# A nanobody against a Rhizobiaceae DNA polymerase

The starting design is a nanobody (VHH) that sits against a mostly helical patch of a DNA-directed DNA polymerase from Rhizobiaceae. All structures and effects on binding here are computed rather than measured, each outcome reflecting how a structure prediction model judges the interface.

Target sequence, possibly a single domain: MTDIHSFDPAWEGIRPLIEKVWGYCDANDISAKTVTLKVKYANFTQITRSKTTAMPFGSFFDLEDTVKSLLEAIFPVSRGIRLLGVTLSSLERKSAEREPPQLLLFT

Starting nanobody: QVQLVESGGALVQPGGSLRLSCAASGFISGIITLRWYRQAPGKEREWVAGMSVYTGSTSYEDSVKGRFTISRDDARNTVYLQMNSLKPEDTAVYYCNVFKRGYYWGQGTQVTVSS

Predicted structure:
Amino acid sequence: MTDIHSFDPAWEGIRPLIEKVWGYCDANDISAKTVTLKVKYANFTQITRSKTTAMPFGSFFDLEDTVKSLLEAIFPVSRGIRLLGVTLSSLERKSAEREPPQLLLFT
Amino acid sequence: QVQLVESGGALVQPGGSLRLSCAASGFISGIITLRWYRQAPGKEREWVAGMSVYTGSTSYEDSVKGRFTISRDDARNTVYLQMNSLKPEDTAVYYCNVFKRGYYWGQGTQVTVSS
Repeated sequence: MTDIHSFDPAWEGIRPLIEKVWGYCDANDISAKTVTLKVKYANFTQITRSKTTAMPFGSFFDLEDTVKSLLEAIFPVSRGIRLLGVTLSSLERKSAEREPPQLLLFT
Repeated sequence: QVQLVESGGALVQPGGSLRLSCAASGFISGIITLRWYRQAPGKEREWVAGMSVYTGSTSYEDSVKGRFTISRDDARNTVYLQMNSLKPEDTAVYYCNVFKRGYYWGQGTQVTVSS
């Protein structure tokens, strides 16, 4: 495992992670409004970069493009990248049909 | 690039059981999500069950939890939906769906639960 110093190898490394977090959301019928890129450098310092949207990411390609933009923005780097991570948050259930009308009890 | 063919739909009495199959072929390497949807007449298609290939974890829509089970047979490239304790409201066309950088759908199989 070697430190990453440029965009192309970083992108190749992070693409499978984007697919995996999207797959988790699909399998659970949930969607997300926030994606966070985590970068840890060779000296163990760490940064995060996030994007929150008004509506959940509408397609895998919207998510992928967003992560790509976040990743592009951290280059050039002065130190090698030791770890990359992707996290989805601000999760919503797609099939949260509410149920219920409330049952009201009056006394 | 991925072809899906559902089978196993039938007419069955309330309380009965049925197993649906979804055979996948073509360029199936790299599929990361497996799902079942259903669509009743006059209603929107709704998610029923999903499985993450990466983790193997499964999830279900509330009305089918405990009654339906999604599973797979990797040697046969087939996804299953075991449906038990069937109710009239389970009547629908059932669709298999996979994600591999894009979504692929089968043509569906009809399940009818009626006395």

Numbering is sequential along each chain, with no antibody scheme applied. Binder Thr33 and Arg35 in CDR1 and Tyr103 in CDR3 gather around target Asp26. Binder Phe99 lies against target Trp22 and Phe60, while binder Arg101 pairs with target Glu19 and Glu64. Binder Ile32, Tyr54 and Ser59 meet target Glu19, Lys20 and Asn28, respectively, and framework Trp47 rests on target Asn28 and Asp29.

Each mutant is made from the best design so far, the parent, and replaces it only by ranking higher. All substitutions are in the binder.

## The CDR1 and CDR2 face

The first mutant combines Arg35→Gly and Gly50→Ala. Arg35 forms a salt bridge with target Asp26 and lies near the like charge of target Lys94, while Gly50 grazes target Ala27. The calculation strongly disfavors the pair and finds no reliable placement for the nanobody. Losing the salt bridge is a plausible cause, though the added methyl group at position 50 could also crowd the interface.

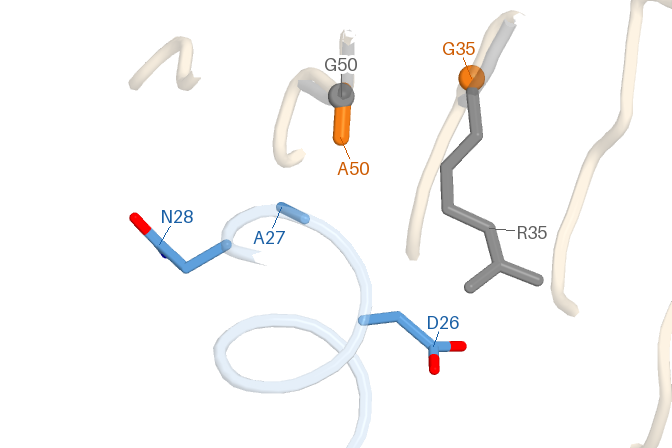
Arg35→Gly and Gly50→Ala are overlaid on the parent's pose near target Asp26, Ala27 and Asn28, with old side chains gray, new ones orange and target residues blue. The close-ups each come from a single predicted structure, whose polar contacts are dashed; the text goes by what most predictions agree on, which may be fewer bonds.

Gly50→Pro, Ser52→Asn and Tyr54→Thr come together in CDR2. Gly50 and Ser52 only brush target Ala27, whereas Tyr54 leans on target Lys20. This mutant ranks far lower, and its position on the target is uncertain. Proline may distort the backbone, asparagine may need too much room, and threonine lacks the ring's reach.

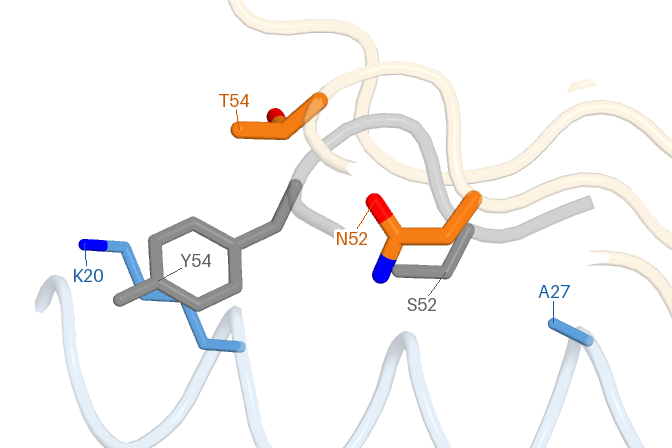
Tyr54→Thr and Ser52→Asn are laid onto the parent's pose beside target Lys20 and Ala27.

## The salt bridges and the aromatic patch

Arg35→Phe, Ser59→Ala and Arg101→Tyr change three contacts. Arg35 pairs with target Asp26, Ser59 touches target Asn28, and Arg101 bridges target Glu19 and Glu64 while lying against Phe60. The modelled interface deteriorates sharply, leaving no trustworthy pose. Neutral rings probably cannot replace two positive charges facing acidic residues.

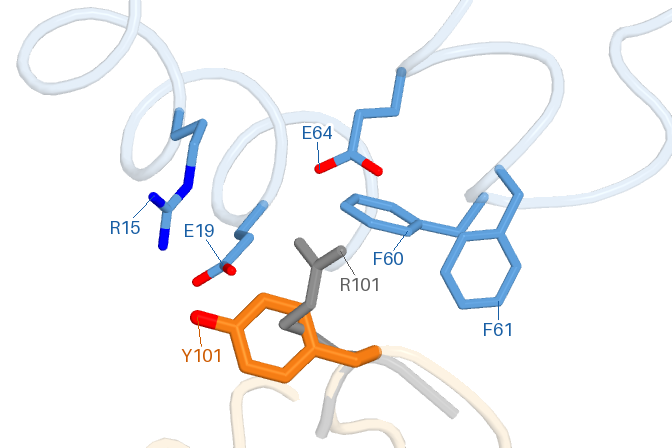
Arg101→Tyr is superimposed on the parent's pose among target Arg15, Glu19, Phe60, Phe61 and Glu64.

Next, Arg35→Lys alters the partner of target Asp26, and Phe99→Ile replaces the ring against target Trp22 and Phe60. The combination is computed to be very unfavorable, with no dependable contacts to inspect. Lysine keeps the charge, so suspicion falls on isoleucine, whose branched shape may fit the aromatic patch poorly, but neither change is tested alone.

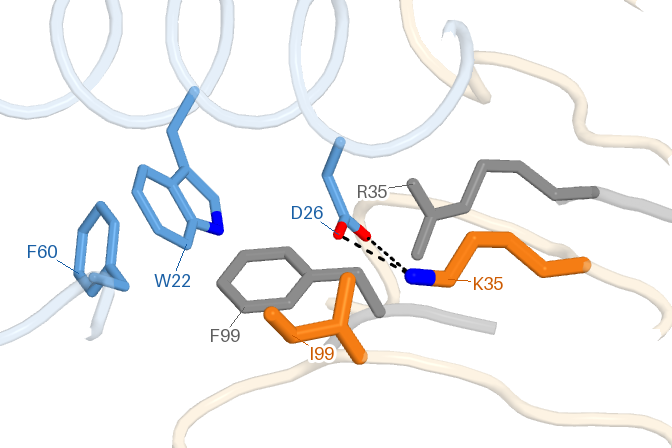
Arg35→Lys and Phe99→Ile appear with target Trp22, Asp26 and Phe60.

Another mutant carries Ile32→His, Ser59→Gln and Arg101→Ser. In the parent, Ile32 touches target Glu19, Ser59 touches target Asn28, and Arg101 pairs with both target glutamates. The set is expected to hurt greatly, and the model cannot settle on a pose. Serine has neither the charge nor the length to keep the salt bridges, which may account for part of the loss.

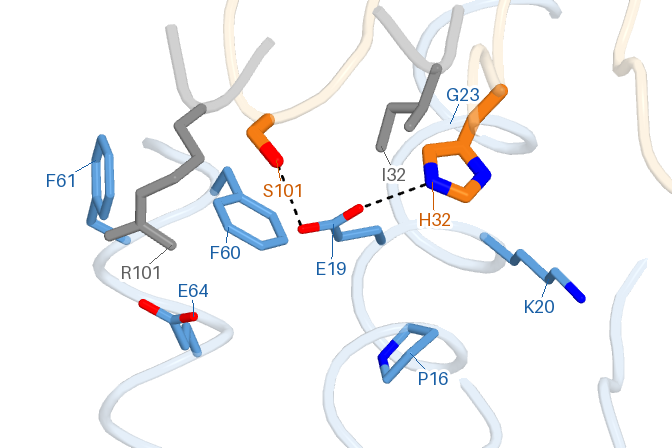
Arg101→Ser and Ile32→His are shown with target residues including Glu19, Lys20, Phe60 and Glu64.

## Beside target Glu19 and Lys20

Ile32→Phe and Tyr54→Glu replace the side chains lying on target Glu19 and Lys20, respectively. The mutant ranks far below the parent and has no convincing placement. Glutamate could in principle pair with the lysine, but any such attraction seems insufficient to offset the lost tyrosine, the extra bulk at position 32, or both.

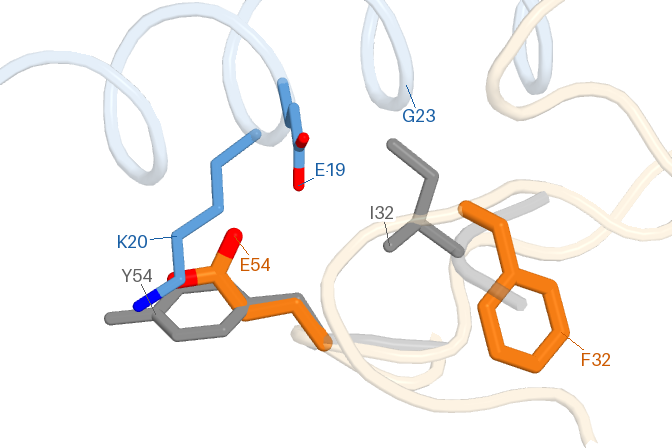
Ile32→Phe and Tyr54→Glu are overlaid on the parent's pose near target Glu19, Lys20 and Gly23.

Tyr54→Gln changes only the residue against target Lys20. It is strongly disfavored by the calculation, and the pose becomes unreliable. An aromatic ring offers a broad surface to lysine's hydrocarbon chain, which a flexible amide probably cannot match.

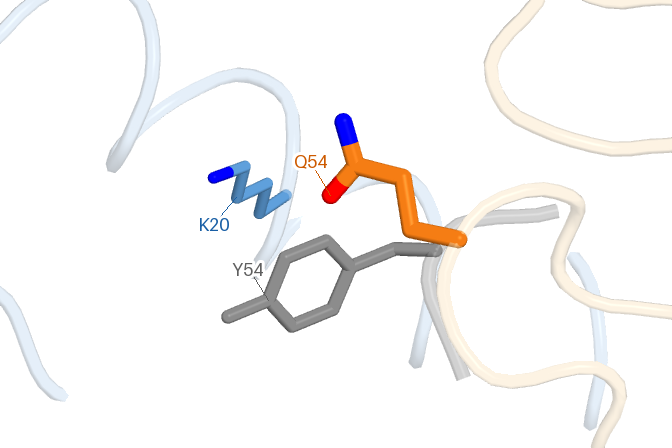
Tyr54→Gln is laid onto the parent's pose next to target Lys20.

Ile32→Asp, also alone, replaces the side chain resting on target Glu19. The modelled interface deteriorates severely, with no clear docking arrangement. Aspartate gives up nonpolar surface and brings a negative charge toward a glutamate, so lost packing and repulsion are both likely.

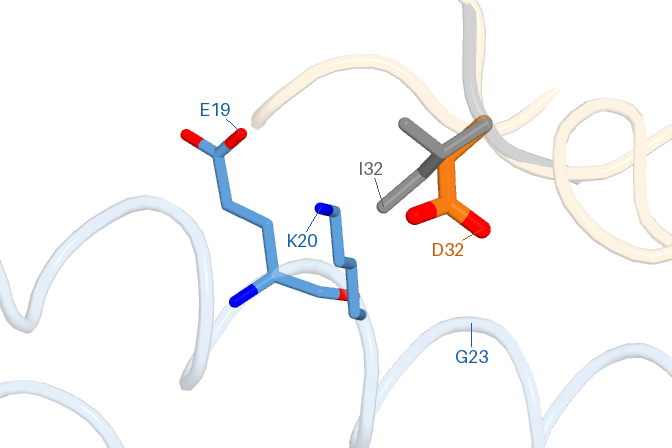
Ile32→Asp is placed on the parent's pose by target Glu19, Lys20 and Gly23.

## Around target Asp26

Thr33→His, Arg35→His and Tyr103→His change the residues surrounding target Asp26. Thr33 also touches target Ala27 and hydrogen-bonds to the Gly23 backbone, Arg35 supplies the salt bridge, and Tyr103 hydrogen-bonds to target Trp22 and Asp26. The result is computed to be highly unfavorable, without a credible pose. Mostly neutral imidazole rings presumably reproduce neither the charge nor the geometry of this network.

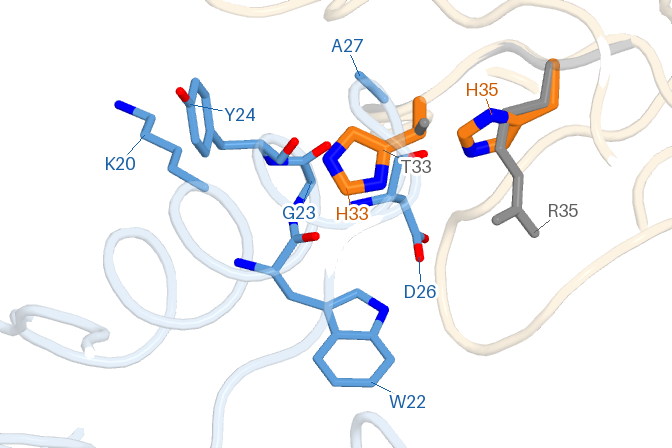
Thr33→His and Arg35→His are overlaid on the parent's pose with target residues including Trp22, Gly23, Asp26 and Ala27.

Tyr103→Arg replaces just the tyrosine bonded to target Trp22 and Asp26. This mutant ranks lower. The arginine forms a salt bridge with Asp26, but its contact with Trp22 is gone and the pose shifts. Binder Thr33 trades its hydrogen bond to the target Gly23 backbone for packing there and a bond to Asp26, and binder Arg35 gains a bond to the Asp26 backbone. The added charge pair apparently does not make up for a ring that links two target residues.

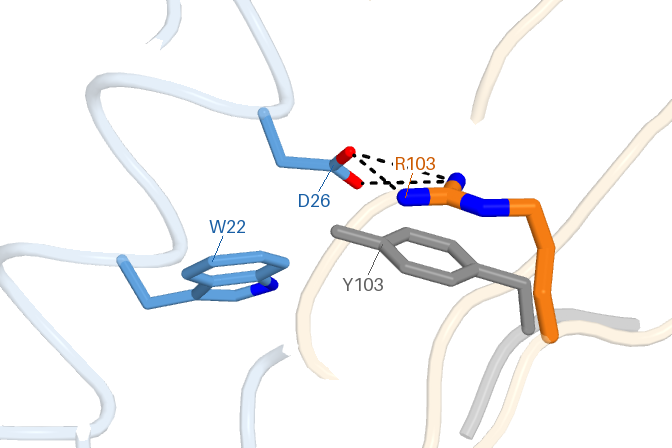
Tyr103→Arg is shown with target Trp22 and Asp26.

## Along the target helix

Tyr54→Phe removes the hydroxyl from the ring against target Lys20. The substitution is expected to hurt badly, and the nanobody is no longer placed with confidence. A ring alone therefore seems insufficient. The parent shows no hydrogen bond from this hydroxyl to the target, so the contacts do not explain the loss.

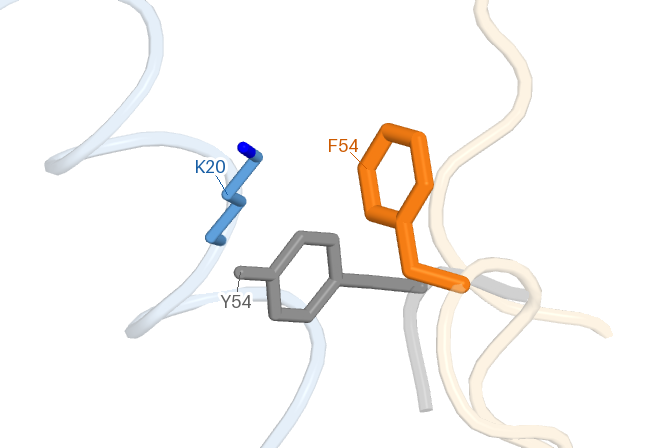
Tyr54→Phe is superimposed on the parent's pose beside target Lys20.

Ile32→Asp and Tyr54→Phe now come with Tyr103→Trp, altering the contacts to target Glu19, Lys20, and Trp22 and Asp26, respectively. The calculation heavily disfavors the mutant and yields no firm pose. The first two substitutions are each damaging alone, so little can be learned about the tryptophan.

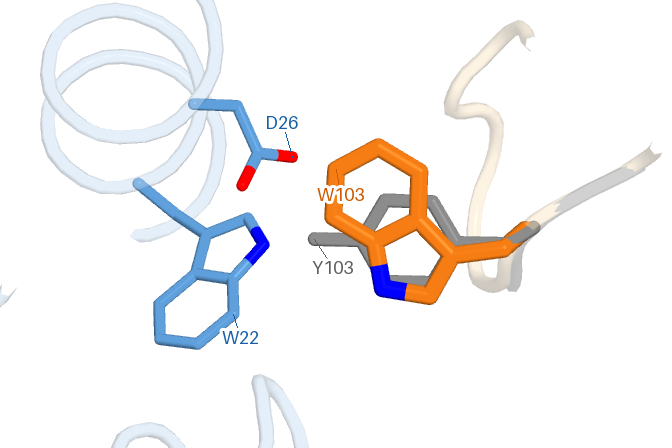
Tyr103→Trp is laid onto the parent's pose near target Trp22 and Asp26.

Ser59→Gln, by itself, lengthens the side chain touching target Asn28. It ranks far lower, with the binding geometry unresolved. Both residues are polar, so size is the likelier problem where the target helix gives way to a loop.

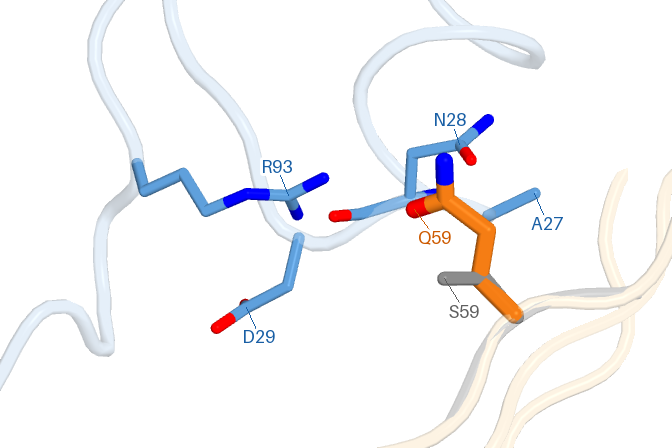
Ser59→Gln is overlaid on the parent's pose among target Ala27, Asn28, Asp29 and Arg93.

Thr33→Val is combined with Leu34→Met and Ser57→Thr. Only Thr33 has steady target contacts, lying against Asp26 and Ala27 and bonding to the Gly23 backbone. The modelled interface deteriorates greatly, and no reliable pose remains. Valine has threonine's shape without its hydroxyl, which points to the lost hydrogen bond, although the other changes could disturb the nanobody itself.

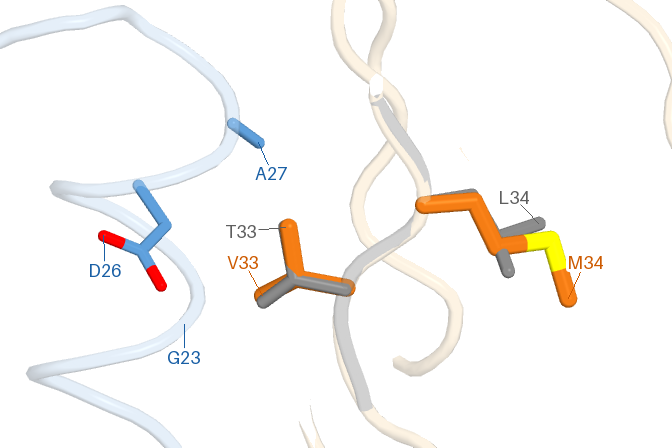
Thr33→Val and Leu34→Met are placed on the parent's pose by target Gly23, Asp26 and Ala27.

With the starting design still the parent, Ser52→Ala removes a hydroxyl from a residue that skims target Ala27. The calculation favors it. Ala52 lightly touches target Gly23 and Ala27, and binder Ser59 gains a hydrogen bond to target Asn28. A methyl group may suit this small nonpolar surface and let CDR2 settle. Ala52 is carried forward.

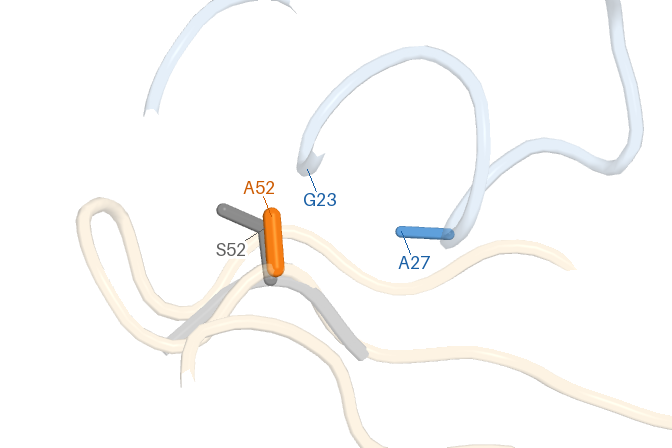
Ser52→Ala appears beside target Gly23 and Ala27.

Arg35→Lys, Thr58→Lys and Gly102→Ser are added to that parent. Arg35 pairs with target Asp26 near target Lys94, while the other two make no steady target contact. The mutant ranks higher and becomes the parent, with all three substitutions kept.

Lys35 retains the salt bridge without the close approach to target Lys94. Binder Thr33 gains packing on target Gly23 and a hydrogen bond to Asp26, and binder Ser59 bonds to the target Ala27 backbone. Reduced repulsion is a plausible reason, though no single substitution can take the credit. Lysine's fit here adds to the suspicion that Phe99→Ile drives the earlier loss, with the caveat that the parents differ.

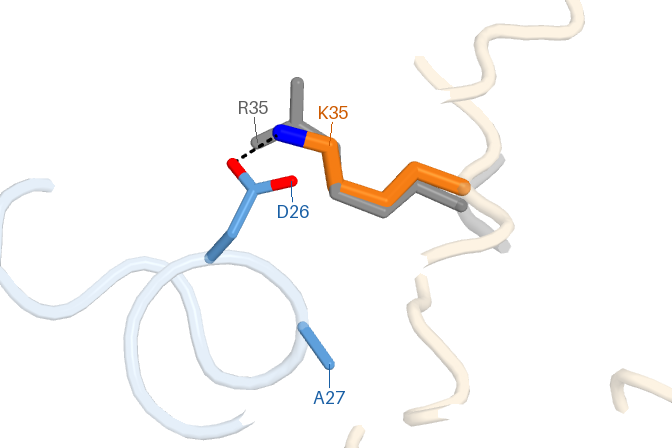
Arg35→Lys is shown with target Asp26 and Ala27.

## The CDR3 and CDR2 loops

Phe99→Glu replaces the ring lying against target Trp22 and Phe60. It is computed to be strongly unfavorable, and the model finds no secure placement. A carboxylate is costly to bury and probably makes a poor partner for two aromatic side chains.

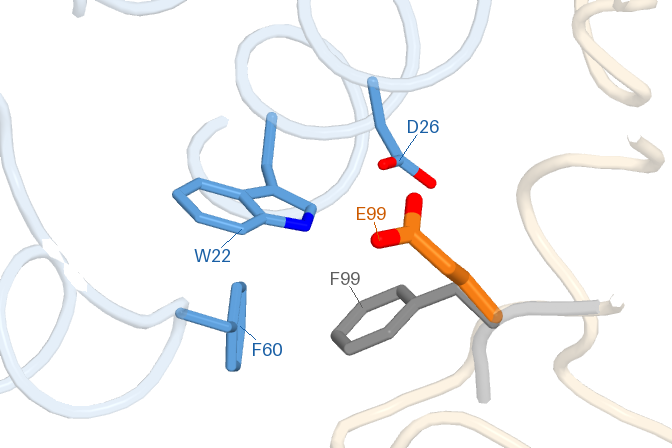
Phe99→Glu is overlaid on the parent's pose near target Trp22, Asp26 and Phe60.

Ser59→Arg, Phe99→Met and Tyr103→Phe come as a set. Ser59 bonds to the target Ala27 backbone and touches Asn28, Phe99 covers the aromatic patch, and Tyr103 lies against and hydrogen-bonds to target Trp22 and Asp26. The mutant ranks much lower, with an uncertain pose. Crowding at position 59, the lost ring at 99 and the missing hydroxyl at 103 could each contribute.

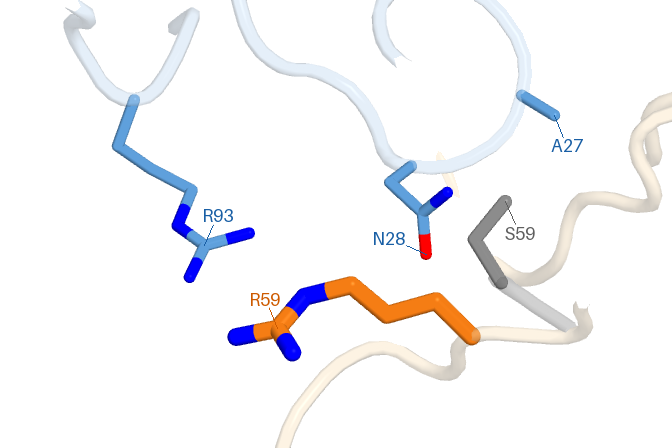
Ser59→Arg appears with target Ala27, Asn28 and Arg93.

Thr55→Ser and Lys100→Ala shorten two side chains that have no consistent contact with the target. The modelled interface improves, and both substitutions are kept. Neither new residue touches the target steadily, so the contacts offer no explanation. An indirect effect on the neighboring binder residues Tyr54, Phe99 and Arg101 is possible.

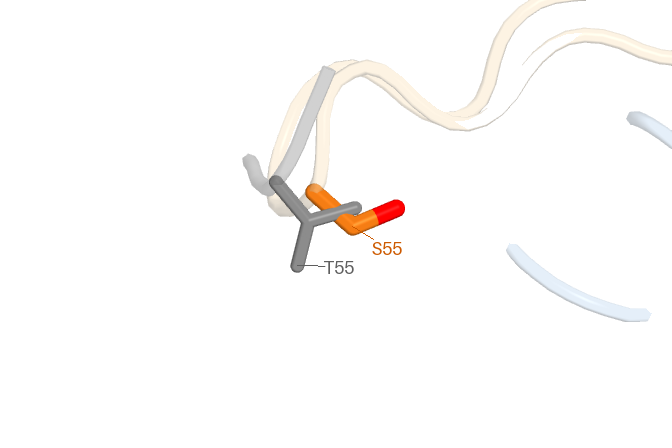
Thr55→Ser is shown with no target residue close enough to draw.

## The whole interface

The best design carries Arg35→Lys, Ser52→Ala, Thr55→Ser, Thr58→Lys, Lys100→Ala and Gly102→Ser. It ranks far above the start, and its interface is predicted with confidence.

Final nanobody: QVQLVESGGALVQPGGSLRLSCAASGFISGIITLKWYRQAPGKEREWVAGMAVYSGSKSYEDSVKGRFTISRDDARNTVYLQMNSLKPEDTAVYYCNVFARSYYWGQGTQVTVSS

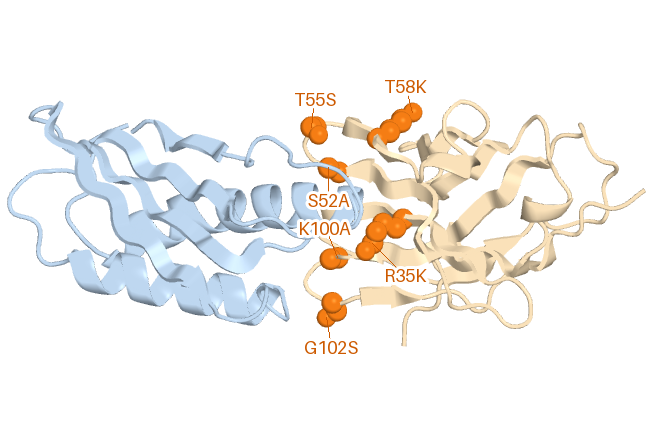
The final complex shows the target in pale blue and the binder in pale orange, with side chains that differ from the start as orange spheres.

The predictions favor a binder that surrounds target Asp26 with a small hydroxyl-bearing residue at position 33, a positive charge at 35 (lysine in the best design) and a tyrosine at 103 that also bonds to target Trp22. They favor keeping Phe99 on target Trp22 and Phe60, and Arg101 between target Glu19 and Glu64. The evidence for positions 33, 35 and 101 comes only from combined substitutions.

Along the helix, the preferred binder residues are nonpolar Ile32 against target Glu19, Tyr54 with its hydroxyl against target Lys20, compact Ala52 by target Gly23 and Ala27, and small, polar Ser59 at target Ala27 and Asn28. In the final model Tyr54 also reaches target Leu103, and binder Trp47, never varied, still covers target Asn28 and Asp29.

The calculations argue against acidic residues at binder positions 32 and 99, long side chains at 59, arginine at 103, and even a conservative replacement of Tyr54. The predicted gains come from mutants that preserve the chemistry of the main contacts while adjusting the residues around them.